# Shaping a minibinder against a sulfurtransferase

The starting design was a 76-residue minibinder that laid two helices against a sulfurtransferase from Gammaproteobacteria. All structures and binding effects described here were computed predictions, with nothing measured at the bench.

Target sequence, possibly one domain of the protein: MTNQKEETVDEDILKHIAGEQETWSEEEAERIAREEGIQLTDDHWEVIRFLRDYYQEHGQPKYAREVLEALEERFAEKGGRKYLYQLFPKGPVNQGTRIAGLPHPLYTVDPSFGTAE

Starting binder: HHYHLSPKELLVAENQAYMIIARLEVILENIDELSEILKKNAKEQIEEFERLFGGSVEGQAYLEIFEKMYEKALAQ

In silico complex, binder last:
Amino acid sequence: MTNQKEETVDEDILKHIAGEQETWSEEEAERIAREEGIQLTDDHWEVIRFLRDYYQEHGQPKYAREVLEALEERFAEKGGRKYLYQLFPKGPVNQGTRIAGLPHPLYTVDPSFGTAE
Amino acid sequence: HHYHLSPKELLVAENQAYMIIARLEVILENIDELSEILKKNAKEQIEEFERLFGGSVEGQAYLEIFEKMYEKALAQ
Repeated sequence: MTNQKEETVDEDILKHIAGEQETWSEEEAERIAREEGIQLTDDHWEVIRFLRDYYQEHGQPKYAREVLEALEERFAEKGGRKYLYQLFPKGPVNQGTRIAGLPHPLYTVDPSFGTAE
Repeated sequence: HHYHLSPKELLVAENQAYMIIARLEVILENIDELSEILKKNAKEQIEEFERLFGGSVEGQAYLEIFEKMYEKALAQ
């Protein structure tokens, strides 16, 4: 690390920016993905950015189905549902929103199998 | 004897079932390494669904569907 910038400083800046918008960063996404055994490629990033744009436009969805259908439509030419599960084996909605720093849809089971909130 | 899910419970069950079926459909269309990872994840999802909803009439109906699809996936 450089002599002064501290990872702590970077983390504080990101938290401040996300005080209303996002605590998330591309570094955070890569960290989460690595913990789950995924190396993020350009194809993954296309999906992550789509998810973040989707949430910005619609807010937190109630149903995972709506998000999956939107993803399938957007990525139909690349293979649709199969392509999405190839990129995110634990679920393009569940795993995808976790990596993208987004809350899960309201009527889902937490991908960690904690609880349905 | 099984009970019926409340409306809120039913919404959660339907949403979970949709996602389980979506994964099983991908497994049934594929026979590669992705398929094995998805089978493990599907088994975990089905077990959690059974724990949450298996005491209900609606949950049992979905579990019969999942079991048929999962057995078919294992046979390929």

Helix 1 supplied most of the interface. Its K8, L11 and V12 gathered around target Y107, N15 hydrogen-bonded to the target backbone, and M19 rested against target A64, L68 and V93. Farther along, binder E25 formed a salt bridge with target R81. On helix 2, L38 lay against target Y85 and P89.

Each variant was built on the current lead, the best design so far, and compared with it.

## The contact faces of the two helices

V12A gave a predicted gain and became the current lead. Valine had leaned on target Y107, whereas alanine only grazed target Y63. The smaller side chain may have let helix 1 settle differently, but neighboring contacts were both made and broken, leaving no clear explanation.

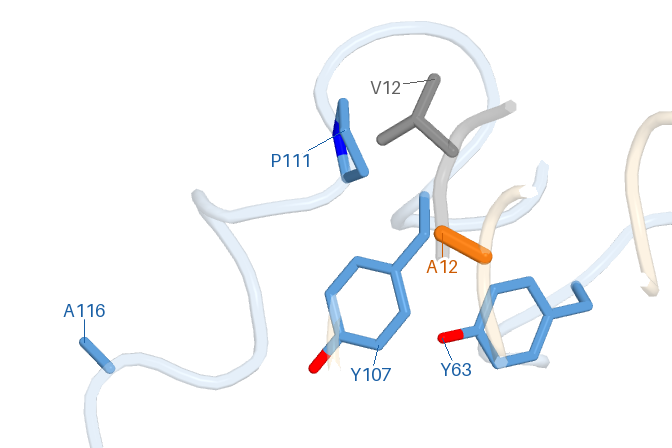
V12A near target Y63 and Y107, with the old side chain gray, the new one orange and target residues blue. Each close-up shows one of several predicted models, with close polar atoms joined by dashes; some don't hold up in repeat predictions, and the text doesn't count them.

M19E brought a large predicted loss. Methionine had touched target A64, R65 and L68, and the variant could not be placed reliably. In this lead, exchanging a nonpolar contact for a charge may have cost more than any new polar interactions repaid.

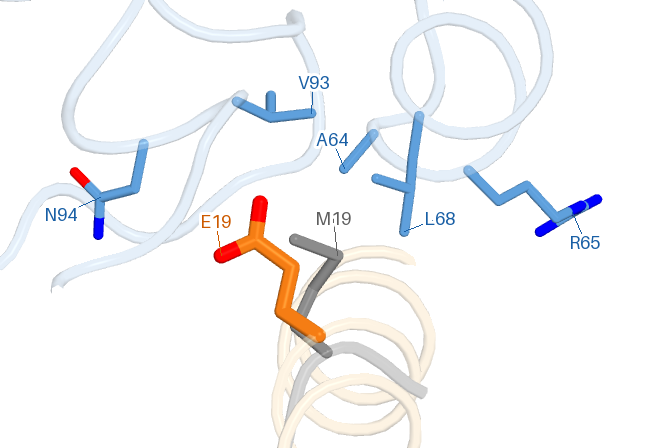
M19E beside target A64, R65 and L68.

With L38W, the predicted loss was large. Tryptophan kept leucine's contact with target Y85 and reached Q86, but the binder shifted and its L34 left target Q86 and P89. The ring was probably too bulky for the existing fit.

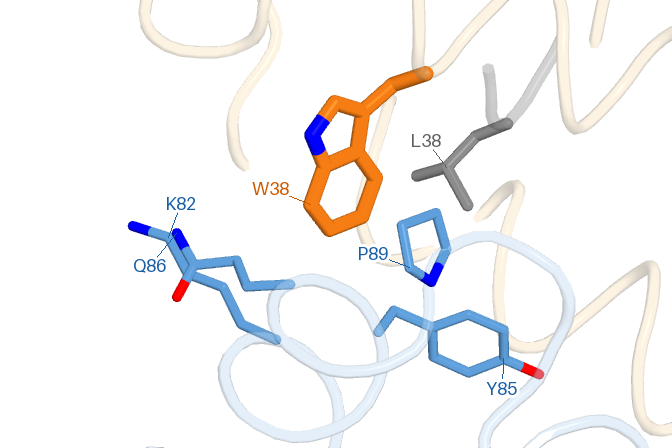
L38W beside target Y85, Q86 and P89.

K8M left predicted binding essentially unchanged and was not kept. Lysine had only brushed target T115, and methionine found no lasting partner, suggesting that little depended on this side chain.

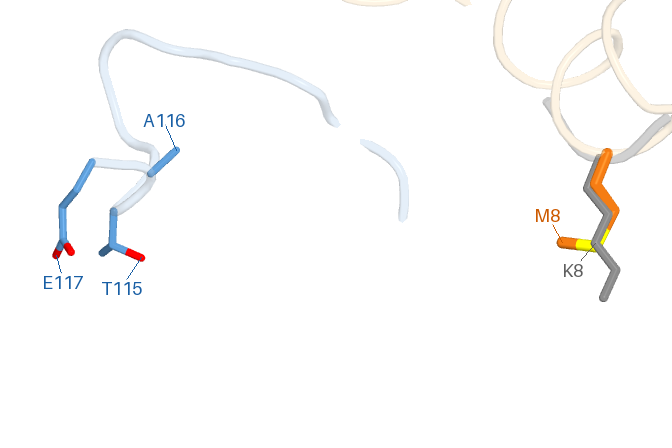
K8M near target T115, A116 and E117.

## Around the target's R65, R81 and K82

Combining Y18S, E48K and L52E produced a large predicted loss. Binder Y18 had lain against target R65 and E69 and hydrogen-bonded to R81, while binder L52 and, faintly, E48 had touched target V109. No dependable binding arrangement emerged. Removing the aromatic ring is a plausible cause, but so are the charge changes on helix 2.

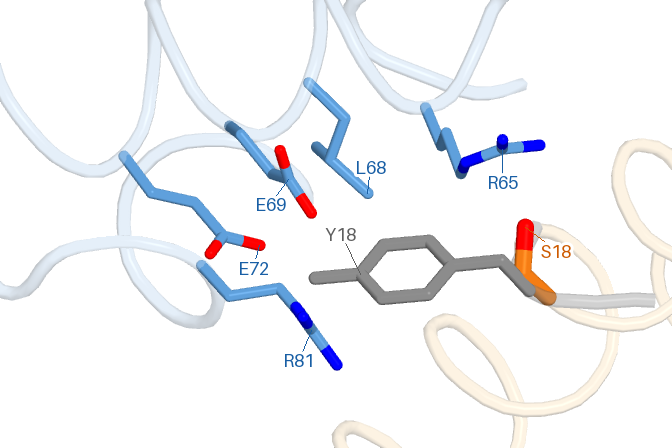
Y18S among target R65, E69 and R81.

A large predicted loss followed E29R. Glutamate had formed a salt bridge with target K82, and with arginine the binder's placement became uncertain. The replacement probably turned attraction into repulsion at this positively charged patch.

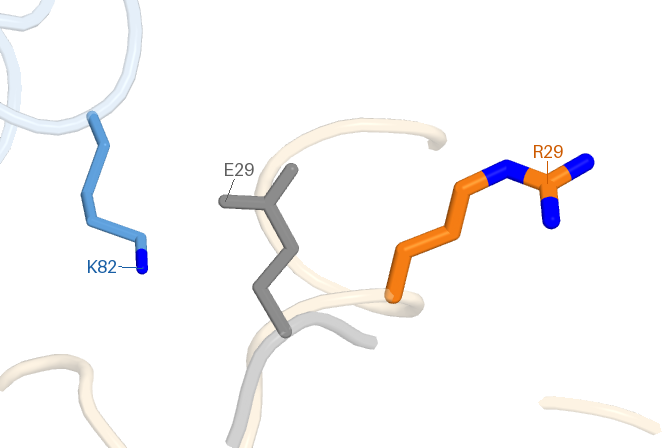
E29R near target K82, with the variant overlaid on the earlier design's pose.

The variant carrying N15V, E25Q and N41W suffered a large predicted loss. In the lead, binder N15 touched target Y63 and R65, binder E25 paired with target R81, and binder N41 skimmed target P89 and K90. The replacements removed two small amides and a negative charge, but no trustworthy complex resulted and their effects could not be separated.

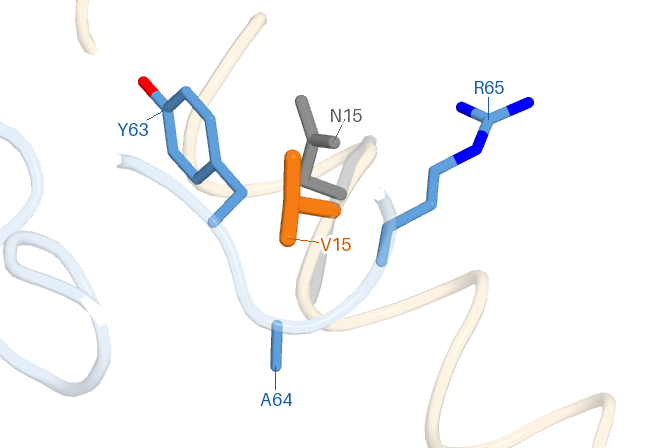
N15V near target Y63, A64 and R65, with the variant overlaid on the earlier design's pose.

## The target loop at P89 and K90

R23M delivered a large predicted gain and joined V12A in the current lead. Arginine had contacted target Y85 and hydrogen-bonded to the backbone of K90, while methionine nestled against both residues. An uncharged, flexible chain may suit the tyrosine ring and lysine's hydrocarbon stem without putting two positive charges together. The binder also moved, bringing its L11 against target K62 and L106 and its A12 against target Y107, at the expense of some other contacts.

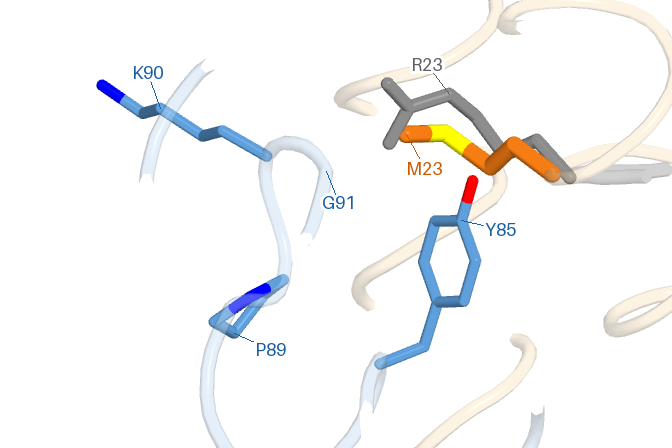
R23M beside target Y85, P89 and K90.

N41W, this time alone, caused a large predicted loss. Asparagine's hydrogen bond to the backbone of target P89 gave way to tryptophan resting on target K90. The broad ring was apparently a poor substitute for a well-placed polar group.

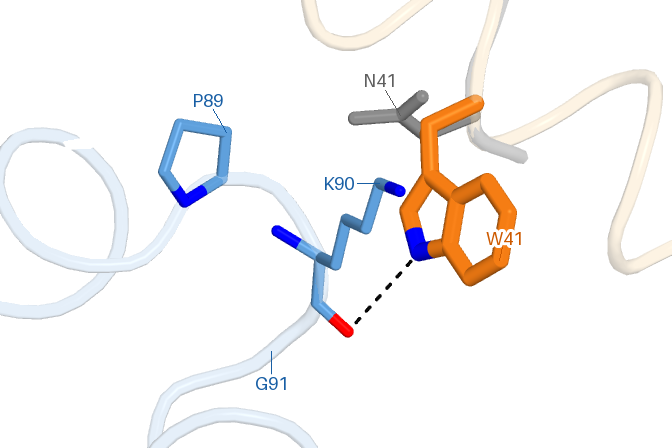
N41W beside target P89, K90 and G91.

## The flanks of the interface

Together, K8R, L11Y and E25A led to a large predicted loss. Binder R8 reached target F113, and binder Y11 hydrogen-bonded to the backbone of target K62 while exchanging target L106 for Y107. Alanine at binder position 25, however, gave up the salt bridge to target R81. That may have outweighed the new contacts, though no replacement here was tested alone.

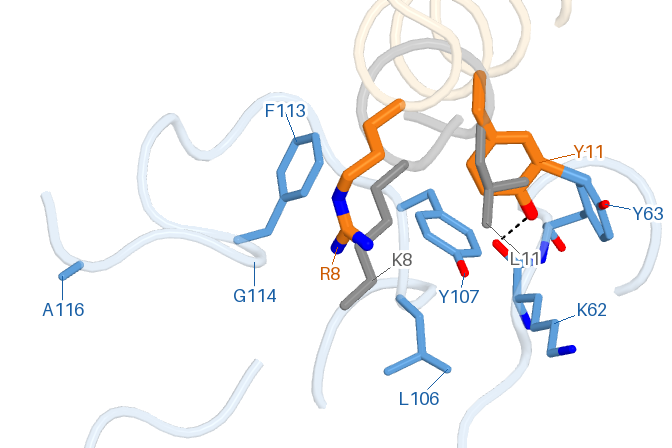
L11Y and K8R with target K62, Y63, Y107 and F113.

Predicted binding held about level with E25S, N41E and L52E, so the current lead stayed. Binder S25 still engaged target R81, through a hydrogen bond. Binder E41 traded the backbone bond at target P89 for a salt bridge with K90, and position 52 lost only glancing contacts. Both polar sites seemed able to accept alternatives, although gains and losses could have cancelled.

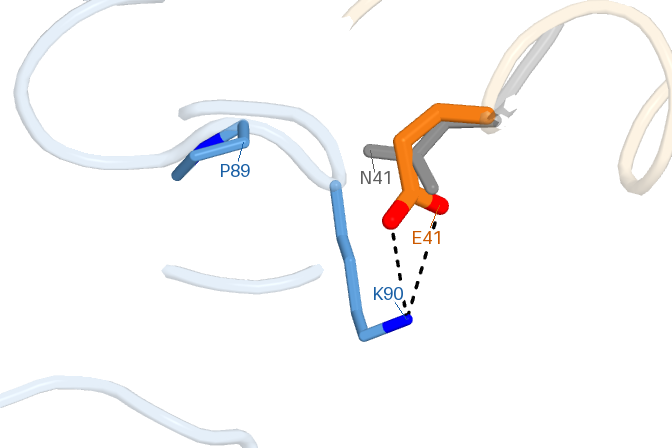
N41E beside target P89 and K90.

## The middle of the interface, from target A64 to Y85

M19G resulted in a predicted loss. Methionine had sat against target A64 and V93, whereas glycine made just a faint contact with target Y85. Removing the side chain probably left a gap, and glycine also tends to destabilize helices.

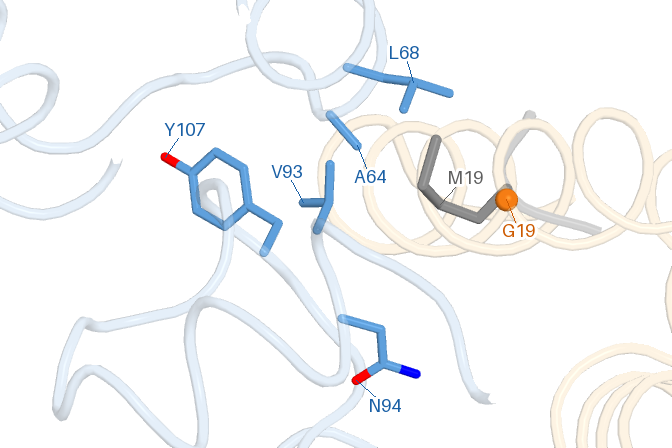
M19G near target A64, V93 and N94.

For K8I, N15L and D32A in combination, the outcome was a large predicted loss. Binder N15 had hydrogen-bonded to the backbone of target K62, A64 and L106, and binder D32 had formed a salt bridge with target K82. Binder K8 had scarcely reached the target. The variant had no well-defined placement, plausibly because leucine and alanine side chains can supply neither kind of polar interaction.

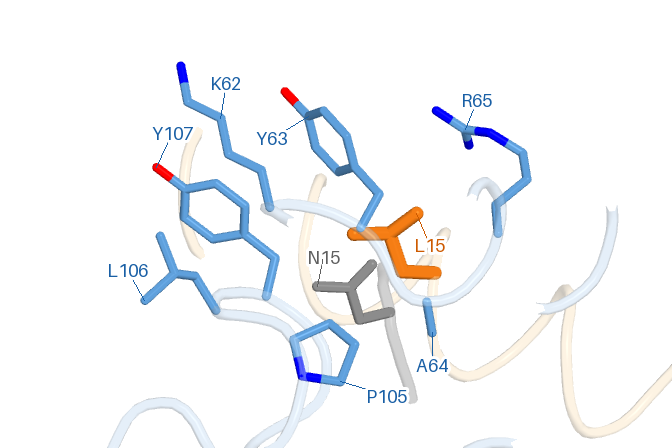
N15L among target K62, Y63, A64 and L106.

The single replacement N15W showed a large predicted loss. Tryptophan found target A64, V93, H104 and P105, but asparagine's backbone hydrogen bonds vanished and the binder moved. This suggests that the site favors a compact amide over extra nonpolar surface.

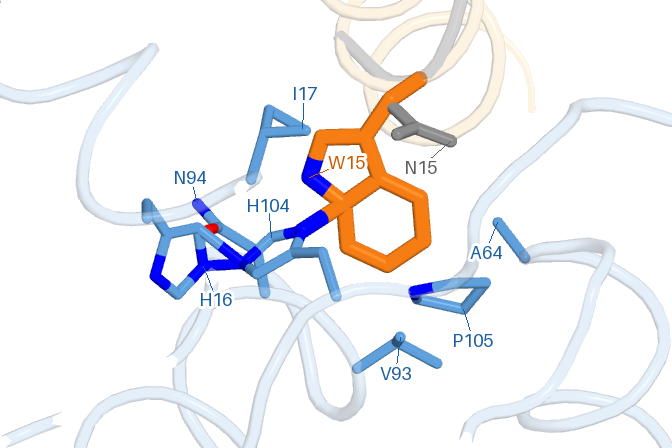
N15W near target A64, V93, H104 and P105, with the old binder overlaid on the new pose.

L38M came out as a large predicted loss. Leucine had spanned target Y85 and P89, while methionine retained only Y85, and binder N15 lost touch with target Y107. Leucine's branched shape may fit better, though these modest changes do not fully explain so large an effect.

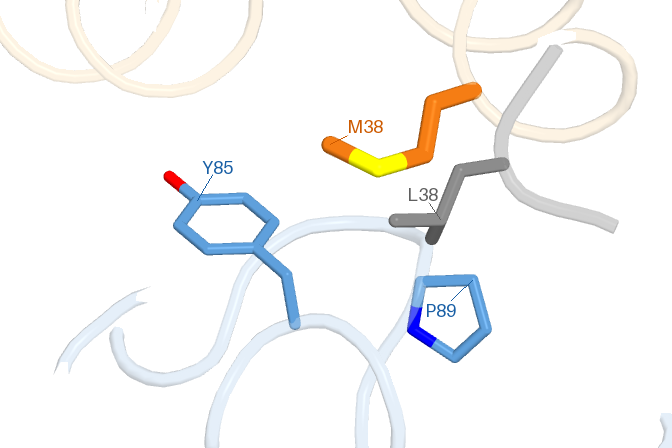
L38M beside target Y85 and P89.

K8N, M19E and I31N together yielded a predicted gain, and all three entered the current lead. Where methionine had touched target A64 and V93, binder E19 lay against target G91, V93 and N94 and hydrogen-bonded to the backbone of the latter two. Its own backbone bonded to target Y85. Binder N8 hardly met the target, and N31 made no persistent contact.

Target V93 and N94 sit near the start of a helix, where free backbone NH groups can welcome a carboxylate. M19E alone had caused a large predicted loss earlier, so the shift accompanying R23M may have brought this site within reach. The two asparagines could also have contributed.

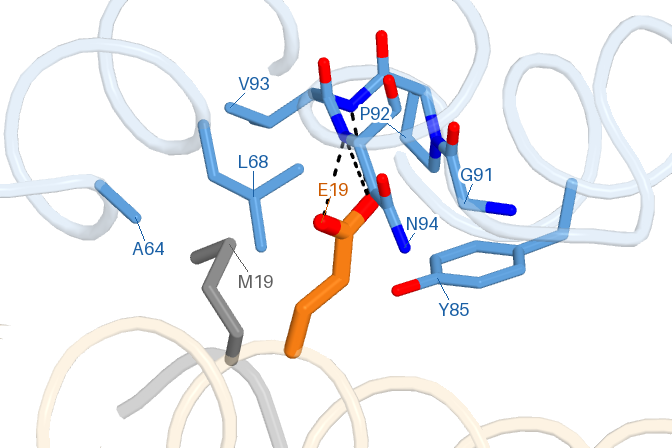
M19E with target Y85, G91, V93 and N94.

L38F registered a large predicted loss. Phenylalanine touched target Y85 and Q86 in place of Y85 and P89. The binder shifted, and its N41 and Q45 lost their hydrogen bonds to the backbone of target P89 and K90. As with tryptophan, an aromatic ring seemed to crowd helix 2 out of position.

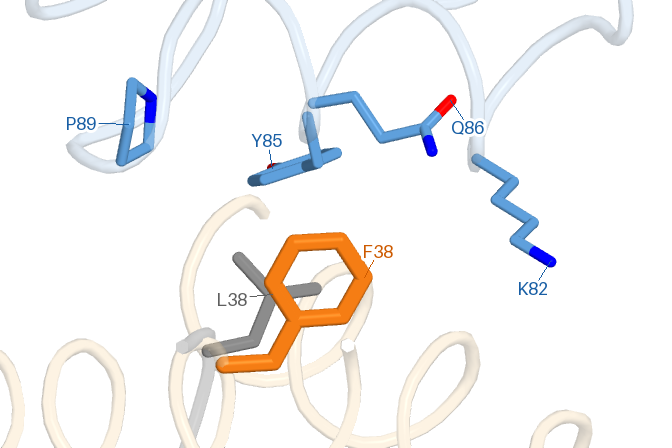
L38F beside target Y85, Q86 and P89.

## The interface as a whole

The best design overall came from the K8N, M19E and I31N variant, which also carried V12A and R23M. It showed a large predicted gain over the start, with a confidently modelled interface.

Final binder: HHYHLSPNELLAAENQAYEIIAMLEVILENNDELSEILKKNAKEQIEEFERLFGGSVEGQAYLEIFEKMYEKALAQ

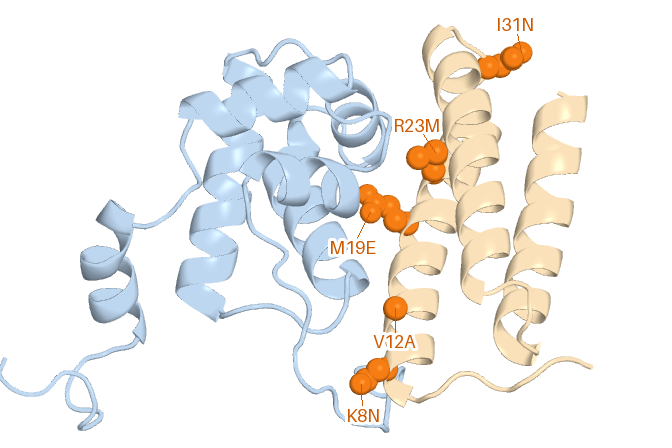
The whole final complex, with the target pale blue, the binder pale orange and side chains that differ from the start as orange spheres.

The predictions favor a binder that matches the target's exposed backbone with polar groups. That means asparagine at binder position 15 for target K62 and A64, and, in the final design's setting, glutamate at 19 for target V93 and N94. Binder N41 and Q45 do similar work at target P89 and K90, although glutamate at 41 was tolerated in one combination.

Around target Y85, the predictions favor nonpolar side chains of a particular shape: methionine at binder position 23 and leucine at 38. Facing target R81 and K82, they favor keeping the binder's acidic E29 and D32, with an acid or hydrogen-bonding group at 25. Alanine was preferred to valine at 12, and binder Y18 appears worth keeping against target R65, though it and D32 were changed only in combinations.

The predicted losses argue against nonpolar replacements at binder position 15, glycine at 19, a positive charge at 29, aromatic rings or methionine at 38, and tryptophan at 41.